The surface that this minibinder covered on the Ig-like SoxY domain-containing protein from Hydrogenimonas was built from β-strands and their adjoining loops. Such a surface offers backbone groups for pairing with another strand, and side chains against which a partner can settle. Every structure and binding outcome described here was computed, and none was measured.

Target sequence: MERRKFIQGITAATIAAPLIPQLLGNRLYAEDEDEIPEELPYEELYKDIVGDEEVKDGQSVMELNIPKQPSSGAAVPIEVTVNLPMEKDNFVTAIYVLTTKNKINHVITANYTPDNGIAYLFVNAKLATKQDVVIIAETNNGEFYKASQYVRAPLGGCG

Starting binder, 63 residues: QLTIKVPAGDVEVTLEVPKDDAFVGYEVTFPAKLPDGELLLVKIRIVRDPETDKLRAVPVPAQ

The two are predicted to dock like this:
Amino acid sequence: MERRKFIQGITAATIAAPLIPQLLGNRLYAEDEDEIPEELPYEELYKDIVGDEEVKDGQSVMELNIPKQPSSGAAVPIEVTVNLPMEKDNFVTAIYVLTTKNKINHVITANYTPDNGIAYLFVNAKLATKQDVVIIAETNNGEFYKASQYVRAPLGGCG
Amino acid sequence: QLTIKVPAGDVEVTLEVPKDDAFVGYEVTFPAKLPDGELLLVKIRIVRDPETDKLRAVPVPAQ
């Protein structure tokens, strides 16, 4: 098979030397495991993330931009900004995006360092029905913040 | 669950995505701070690699 193709809109001229084959491939890592997606209810997924820790109200520090009444649940844009520091000793380590009434409620976890500069994430998510979308932010100091938004996505027969 | 590491210059973001075909076609945007302090937004798309039959992320061109 060909080595990585670099024919996206970014020119190959920027990376002639950095395409060295001895890197762990030029592709992004995807771990190969025998796991099956877990169809956890939201409540169990939430507990797996935060455990017994106190969860602070995130409404004052999070900006959620999600359509309130999308015309389809197939690809609902979810934009999140967490207005907390991104400094060496005080930063957001993760943003969790969860649904509450899907078959699979874990949409994505993005893990951050201060070198990301801002705790920001955009993702499209499939919403099976009208439900809350829940965002959790975790810091390197063990703090958790939560915000949610009700989204009136049409019933999951979209297509 | 599938863990995808996305290099962006000297910065790496780790994304954890459920291992499910429903996530193929998702586009994710996240920030990376360049060494000179400028903030770059990186966009990727989740695809199924036909060689390995596994999910992976590919860069999406800006504009």
């Amino acid at each position: 098979m060909e080595r990585r193709k670099f024919i996206q809109g970014i020119t190959a001229a920027t990376i002639a030397a950095p395409l060295i084959p001895q890197l762990l491939g030029n592709r992004l890592y995807a771990e190969d495991e025998d796991e099956i997606p877990e169809e956890l209810p939201y409540e169990e997924l939430y507990k797996d993330i935060v455990g017994d820790e106190e969860v602070k109200d995130g409404q004052s520090v999070m900006e959620l931009n999600i359509p309130k009444q999308p015309s389809s649940g197939a690809a609902v844009p979810i934009e999140v900004t967490v207005n907390l520091p991104m400094e060496k000793d005080n930063f957001v380590t993760a943003i969790y995006v969860l649904t509450t009434k899907n078959k699979i409620n874990h949409v994505i976890t993005a893990n951050y360092t201060p070198d990301n500069g801002i705790a920001y994430l955009f993702v499209n998510a499939k919403l099976a029905t009208k439900q809350d979308v829940v965002i959790i932010a975790e810091t390197n100091n063990g703090e958790f913040y939560k915000a949610s938004q009700y989204v009136r996505a049409p019933l999951g027969g979209c297509g | 669950q599938l863990t995808i590491k996305v290099p962006a210059g000297d910065v790496e973001v780790t994304l954890e995505v459920p291992k499910d075909d429903a996530f193929v076609g998702y586009e994710v945007t996240f920030p990376a701070k360049l060494p000179d302090g400028e903030l770059l937004l990186v966009k990727i798309r989740i695809v199924r690699d036909p060689e390995t039959d596994k999910l992976r992320a590919v860069p999406v061109p800006a504009q």

At the outset, the binder's second strand paired its backbone with target T109 and N111, and its third strand with target F122 and D115. Binder L15, V17 and V28 gathered around target I108, while binder P31, L39 and L41 covered the patch formed by target I118 and Y120. Each mutant was made from the best design so far and compared with it.

F23Y/Y26S was predicted to be unfavorable for binding. In the binder, loop residue F23 had rested on target V107, while Y26, in the third strand, had lain against target N124 and A125 and hydrogen-bonded to the K126 backbone. The mutant could not be placed reliably on the target, so its contacts were unknown. Serine's short reach was one possible cause.

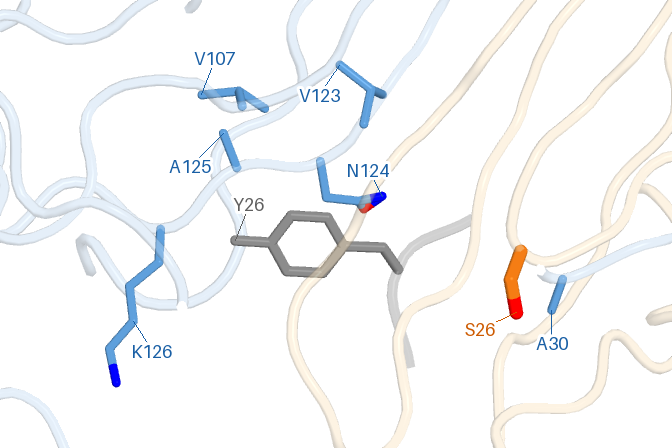
Y26S near target N124, A125 and K126, with the mutant laid onto the earlier pose, the old side chain gray, the new one orange and target residues blue. Each close-up shows one of several predicted models, with close polar atoms joined by dashes; some don't hold up in repeat predictions, and the text doesn't count them.

With Y26S/P31Q/P59L, the binder was expected to grip the target more loosely than the starting design did. Binder P31 had nestled among target Y112, N116, I118 and Y120, whereas binder P59 had no lasting contact. No trustworthy arrangement emerged. A polar glutamine may have suited that largely aromatic and aliphatic patch poorly, though the accompanying edits clouded the inference.

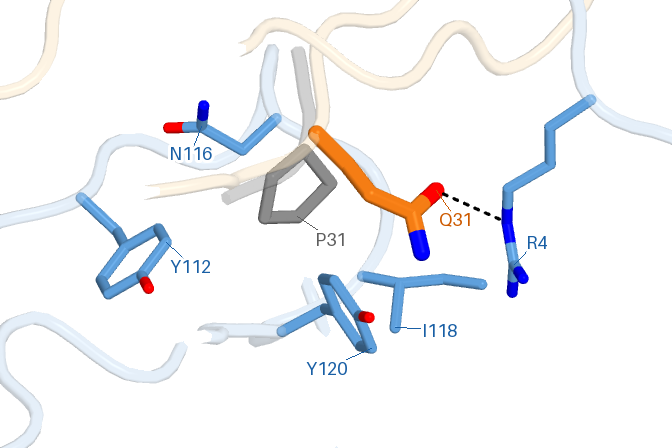
P31Q with target Y112, N116, I118 and Y120.

T14H/K33S seemed to diminish predicted affinity. Binder T14 and K33 had paired their backbones with target N111 and D115, respectively, and leaned on target N111 and G117. Threonine favors strand geometry, so replacing it might have loosened the pairing, but the modelled complex was too uncertain to tell.

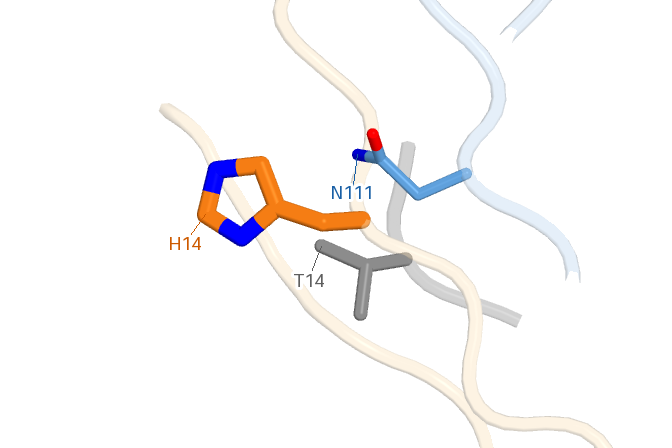
T14H beside target N111, with the mutant laid onto the earlier pose.

Against the target, the E16T mutant performed better in the predictions than the starting design, and it was carried forward. Binder E16, in the second strand, had hydrogen-bonded to target N111. Threonine gave up that bond, kept the backbone pairing with target T109 and settled against target H106 as the binder shifted. Its compact, β-branched side chain plausibly suited the paired strand better than a flexible glutamate.

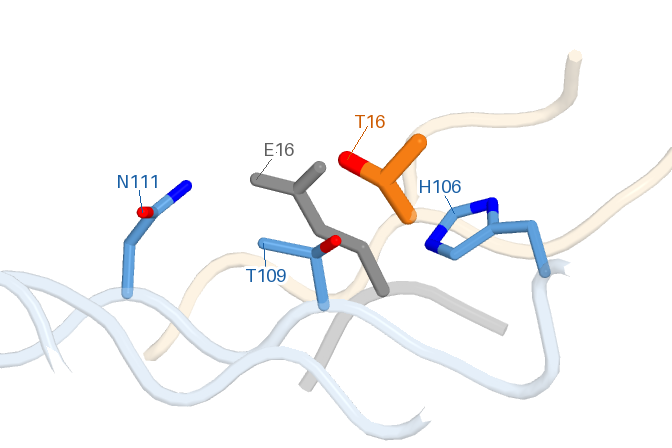
E16T with target H106, T109 and N111.

Y26V/T29G was computed to be neutral for binding and was not kept. Valine only grazed target V123 and N124, where tyrosine had covered V123 through K126. Glycine lost threonine's contact with target Y120 but preserved the backbone pairing with F122. The binder moved, and its K33 let go of target D115 and G117. The contacts did not explain why these losses cost so little.

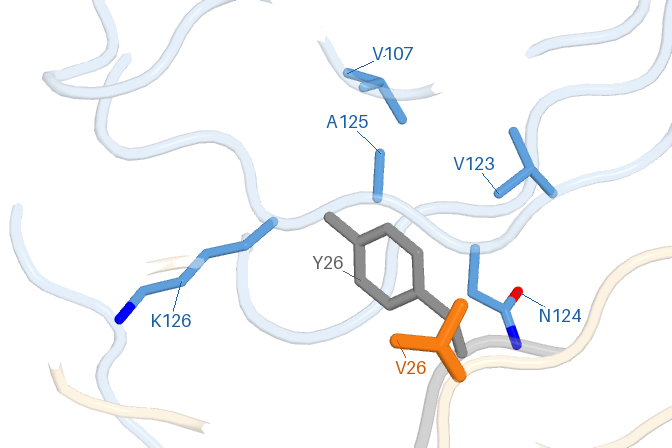
Y26V alongside target V107 and V123 through K126.

Once V13H/T14L/T29G was made, the modelled grip was looser than that of the best design so far. Binder H13 gained a hydrogen bond to target N116, and binder L14 and G29 kept their backbone pairings. However, binder V11 left target D115, and binder K33 traded its backbone bond with that residue for a salt bridge. The new polar contacts may have been poor compensation for a disturbed fit on this target segment.

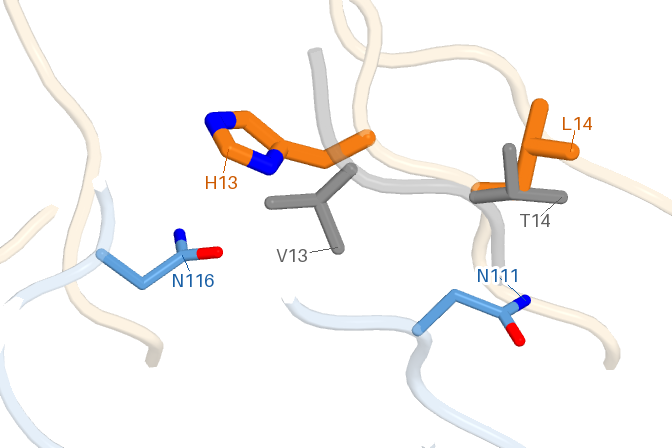
V13H and T14L with target N111 and N116.

T29G/P31Y appeared to enhance predicted affinity, and both edits were retained. Binder Y31 lay against target I118 and Y120 and kept the backbone hydrogen bond to N116, while binder G29 still paired with target F122. In the shifted complex, binder L39 reached target G117, and binder K19 formed a backbone hydrogen bond to target E38. An aromatic ring plausibly suited the patch, and glycine may have made room for it, but neither edit was tested alone.

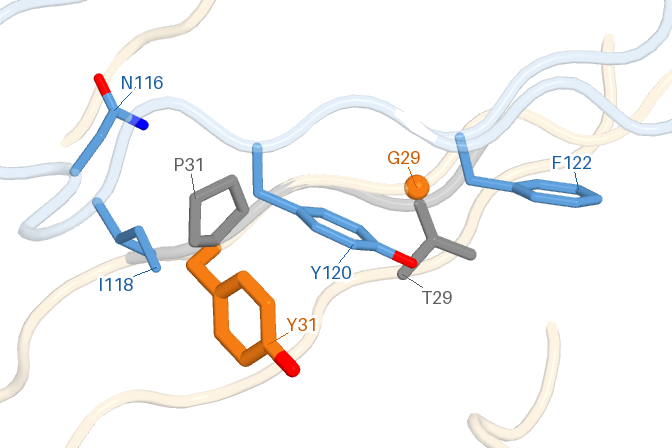
T29G and P31Y with target N116, I118, Y120 and F122, the old binder laid onto the new pose.

The I4R/P18L mutant was predicted to perform worse than the best design so far. In the binder's loop, P18 had touched target I104 and H106; leucine kept I104 but exchanged H106 for target P37, and the bond from binder K19 to target E38 disappeared. Binder position 4 made no steady contact before or after. Either a slacker loop or a charge in the first strand could have been responsible.

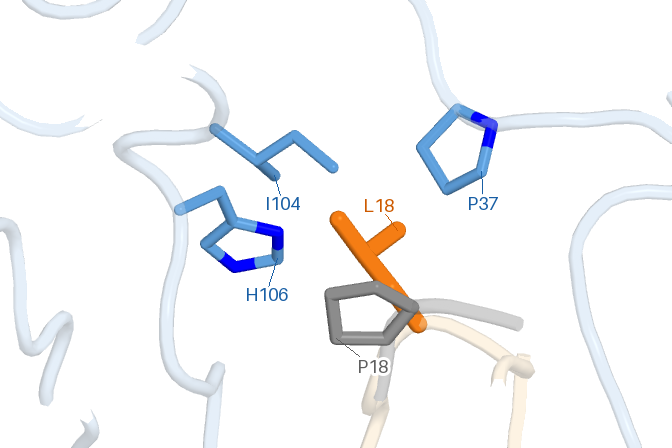
P18L with target P37, I104 and H106, the old binder laid onto the new pose.

L15F/F23E/Y26H was neutral for predicted binding and was set aside. Binder F15 covered target I108 and A110 as leucine had. Binder E23 lost the contact with target V107, while binder H26 drew back to target N124 and hydrogen-bonded to its backbone. Binder D20 gained a backbone bond to target E38, but this brought like charges together. Gains and losses may have cancelled.

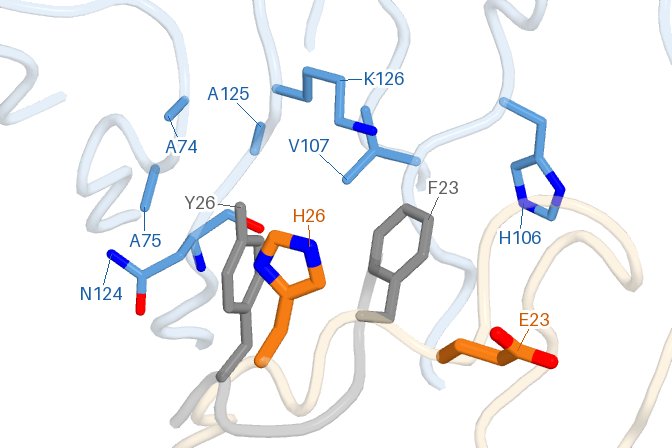
F23E and Y26H near target V107, N124, A125 and K126.

With K5R/R56S, the binder was expected to hold about as tightly as the best design so far, which stayed in place. Neither original residue, in the binder's first and fifth strands, had engaged the target steadily. Arginine only brushed target L28 and Y29, and serine target Y29 and A30, apparently too lightly to matter.

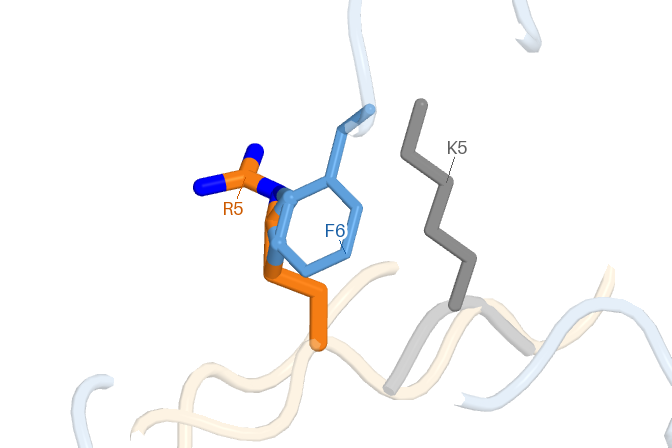
K5R with target F6, the old binder laid onto the new pose.

V11Q seemed to lower the computed affinity. Binder V11, in the second strand, had fitted against target D115 and N116, but glutamine retained only D115. The binder shifted, separating its K33 from target G117 and its K19 from target E38. This single edit suggested that a compact, nonpolar side chain can serve better than a polar one even beside polar target residues.

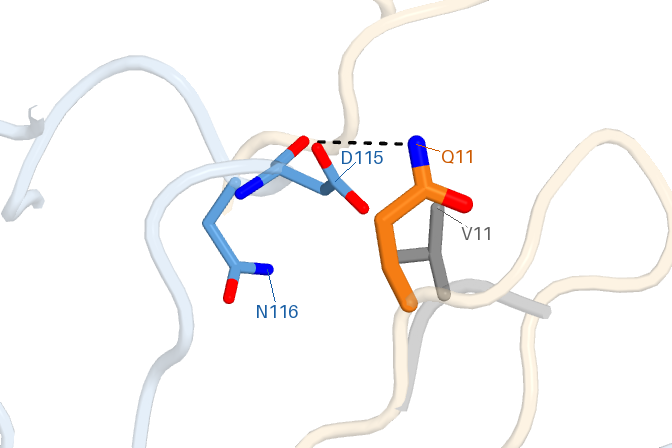
V11Q with target D115 and N116, the old binder laid onto the new pose.

Against the target, the Y26S/G29P/Y31Q mutant performed far worse in the predictions than the best design so far. No dependable placement was found. The edits removed two rings from the binder's third strand, one from target N124 through K126 and one from target I118 and Y120. Proline also lacks an amide hydrogen and distorts strands, so it probably threatened the pairing with target F122.

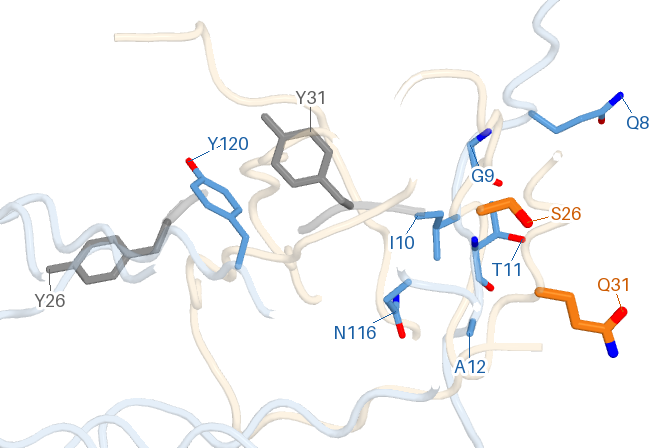
Y26S and Y31Q with target Q8 through A12, N116 and Y120, the mutant laid onto the earlier pose.

V17A/F30T was predicted to be strongly unfavorable for binding. Alanine scarcely reached target I108, on which binder V17 had rested. Binder T30 gained a hydrogen bond to the target Y120 backbone, where phenylalanine had made only glancing contact, but binder T16 lost target H106 and binder K19 lost target E38. Shrinking two hydrophobic residues may have weakened both the interface and the binder's own core.

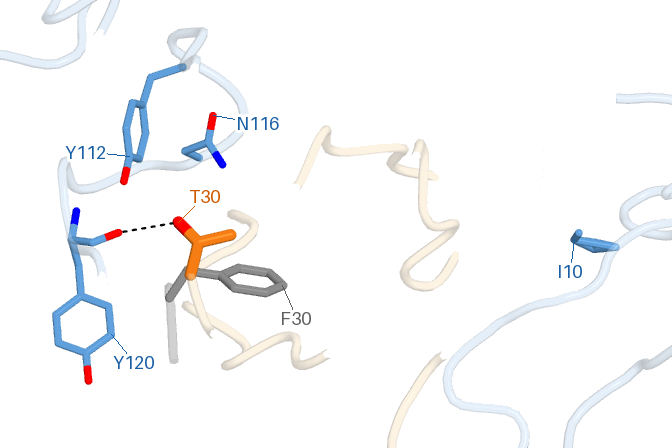
F30T with target Y112, N116 and Y120.

Once Q1S/Y26V/L40R was made, the modelled grip tightened, and this mutant became the best design so far. Binder S1 formed a backbone hydrogen bond to target E38, where glutamine had merely skimmed target I36. Binder V26 kept only light contact with target V123 and N124, binder position 40 stayed clear of the target, and binder K19 lost a salt bridge to target D34. The new terminal bond may have helped, but the three contributions could not be separated.

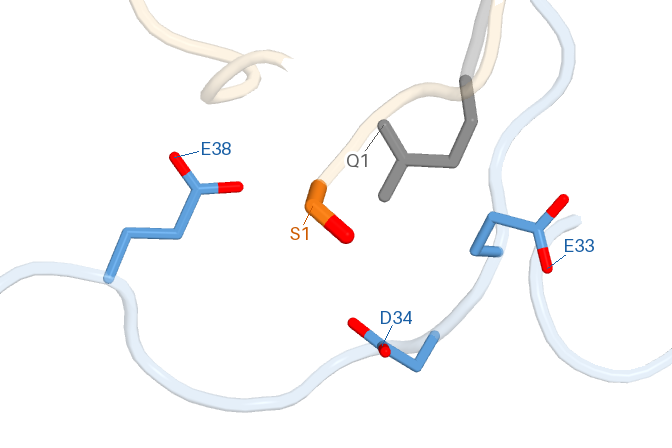
Q1S near target E33, D34 and E38, the old binder laid onto the new pose.

S1H/P18I appeared to diminish predicted affinity. Histidine lay against target E38 without serine's hydrogen bond, and binder K19 also lost its bond to that residue, although it gained a salt bridge to target D32. Isoleucine preserved proline's contacts with target I104 and H106 and added P37. The cost therefore seemed to lie in the lost bonds or in reduced loop rigidity.

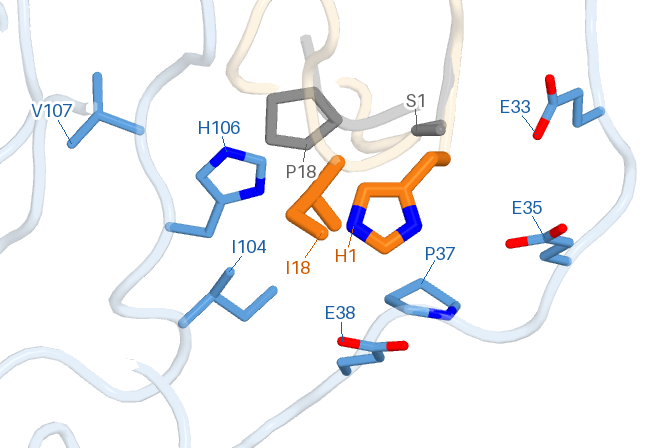
S1H and P18I with target P37, E38, I104 and H106.

The P18G/V26S/E27D mutant was computed to fare worse than the best design so far. Glycine gave up proline's seat on target I104 and H106, serine hardly met target N124, and aspartate lost the backbone pairing that binder E27 had made there. Binder K43 also left target F122. All three replacements are poor strand formers or add flexibility, which may have loosened this segment.

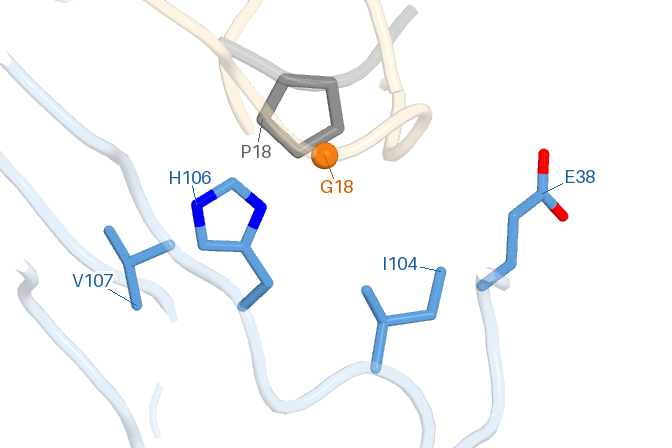
P18G with target E38, I104, H106 and V107.

I4A was unfavorable for predicted binding. Binder I4 had only a faint contact with target A30, and alanine had no steady one in the shifted complex. So small a loss hardly explained the result. The larger hydrophobic side chain may have supported the binder's first strand.

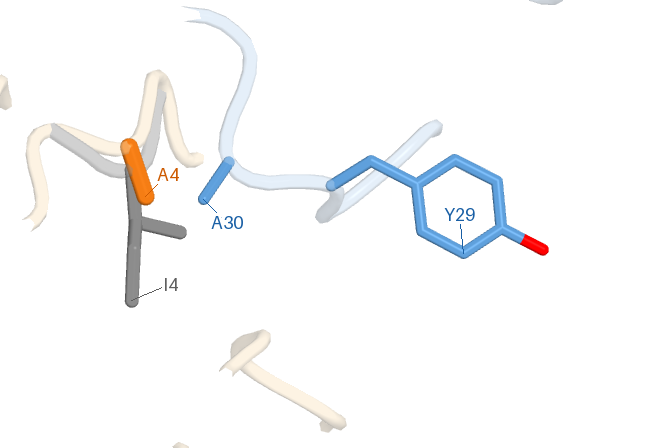
I4A beside target Y29 and A30.

With F23M/L55M, the binder was expected to grip more tightly than the best design so far, and both edits were kept. Binder M23 touched target V107 more lightly than phenylalanine had. Binder M55, in the fifth strand, paired its backbone with target A30, where leucine had made no stable contact, and binder I4 settled against target Y29. Closer engagement of this target segment was a plausible cause, although neither methionine could be credited alone.

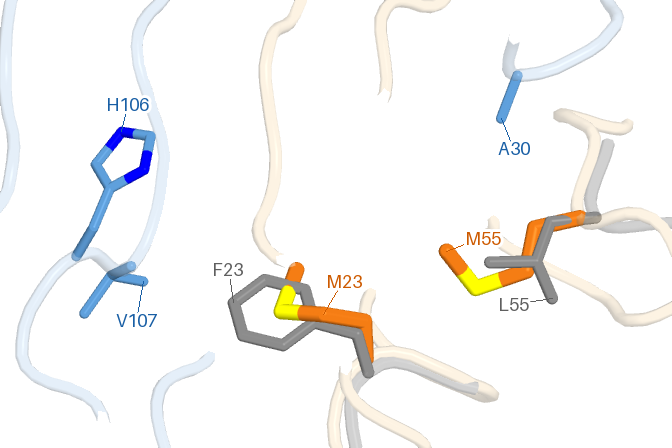
F23M and L55M with target A30, H106 and V107.

V13H/A32M/K33Y seemed to leave predicted affinity intact and was not adopted. Binder H13 replaced valine's faint contacts with hydrogen bonds to target N111 and N116, and it met target Y112. Binder M32 remained marginal, and binder Y33 kept the backbone pairing with target D115. Losses elsewhere, including binder V11 from target N116 and binder T16 from target H106, may have offset the gains.

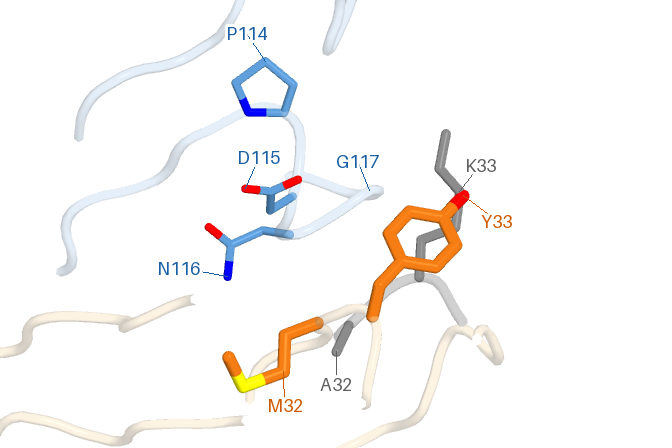
A32M and K33Y with target P114, D115, N116 and G117.

The best design overall carried Q1S/E16T/F23M/Y26V/T29G/P31Y/L40R/L55M. It was predicted to bind far better than the start, with a confidently modelled interface that extended onto target R27 through E38.

Final binder: SLTIKVPAGDVEVTLTVPKDDAMVGVEVGFYAKLPDGELRLVKIRIVRDPETDKMRAVPVPAQ

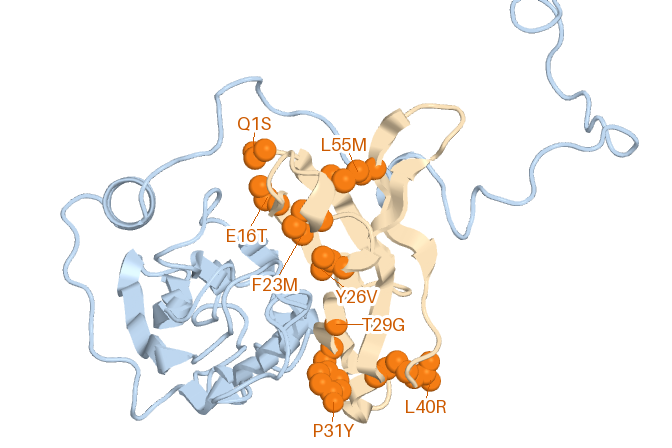
The whole final complex, with the target pale blue, the binder pale orange and side chains that differ from the start as orange spheres.

The predictions favored a binder that met this target backbone to backbone. Binder positions 14 and 16 paired with target N111 and T109, and positions 27, 29 and 33 with target N124, F122 and D115. Binder positions 1, 3, 55 and 57 added pairings with target E33, E31, A30 and L28. Around this framework, the favored side chains were mostly hydrophobic: binder L15, V17 and V28 over target I108, binder P18 against target I104 and H106, and binder Y31, introduced with G29, over target I118 and Y120. Single edits supported threonine over glutamate at binder position 16, valine over glutamine at 11 and isoleucine over alanine at 4, while positions 23 and 26 did not need aromatic rings.

The predictions disfavored every mutant that replaced binder P18, put serine at 26 or put glutamine at 31. The largest losses came with proline at binder position 29 and with the joint shrinking of V17 and F30, though all these warnings rested on combined edits. Added hydrogen bonds and salt bridges did not reliably improve predicted binding, and the safer course was to preserve the strand pairing and the hydrophobic fit around it.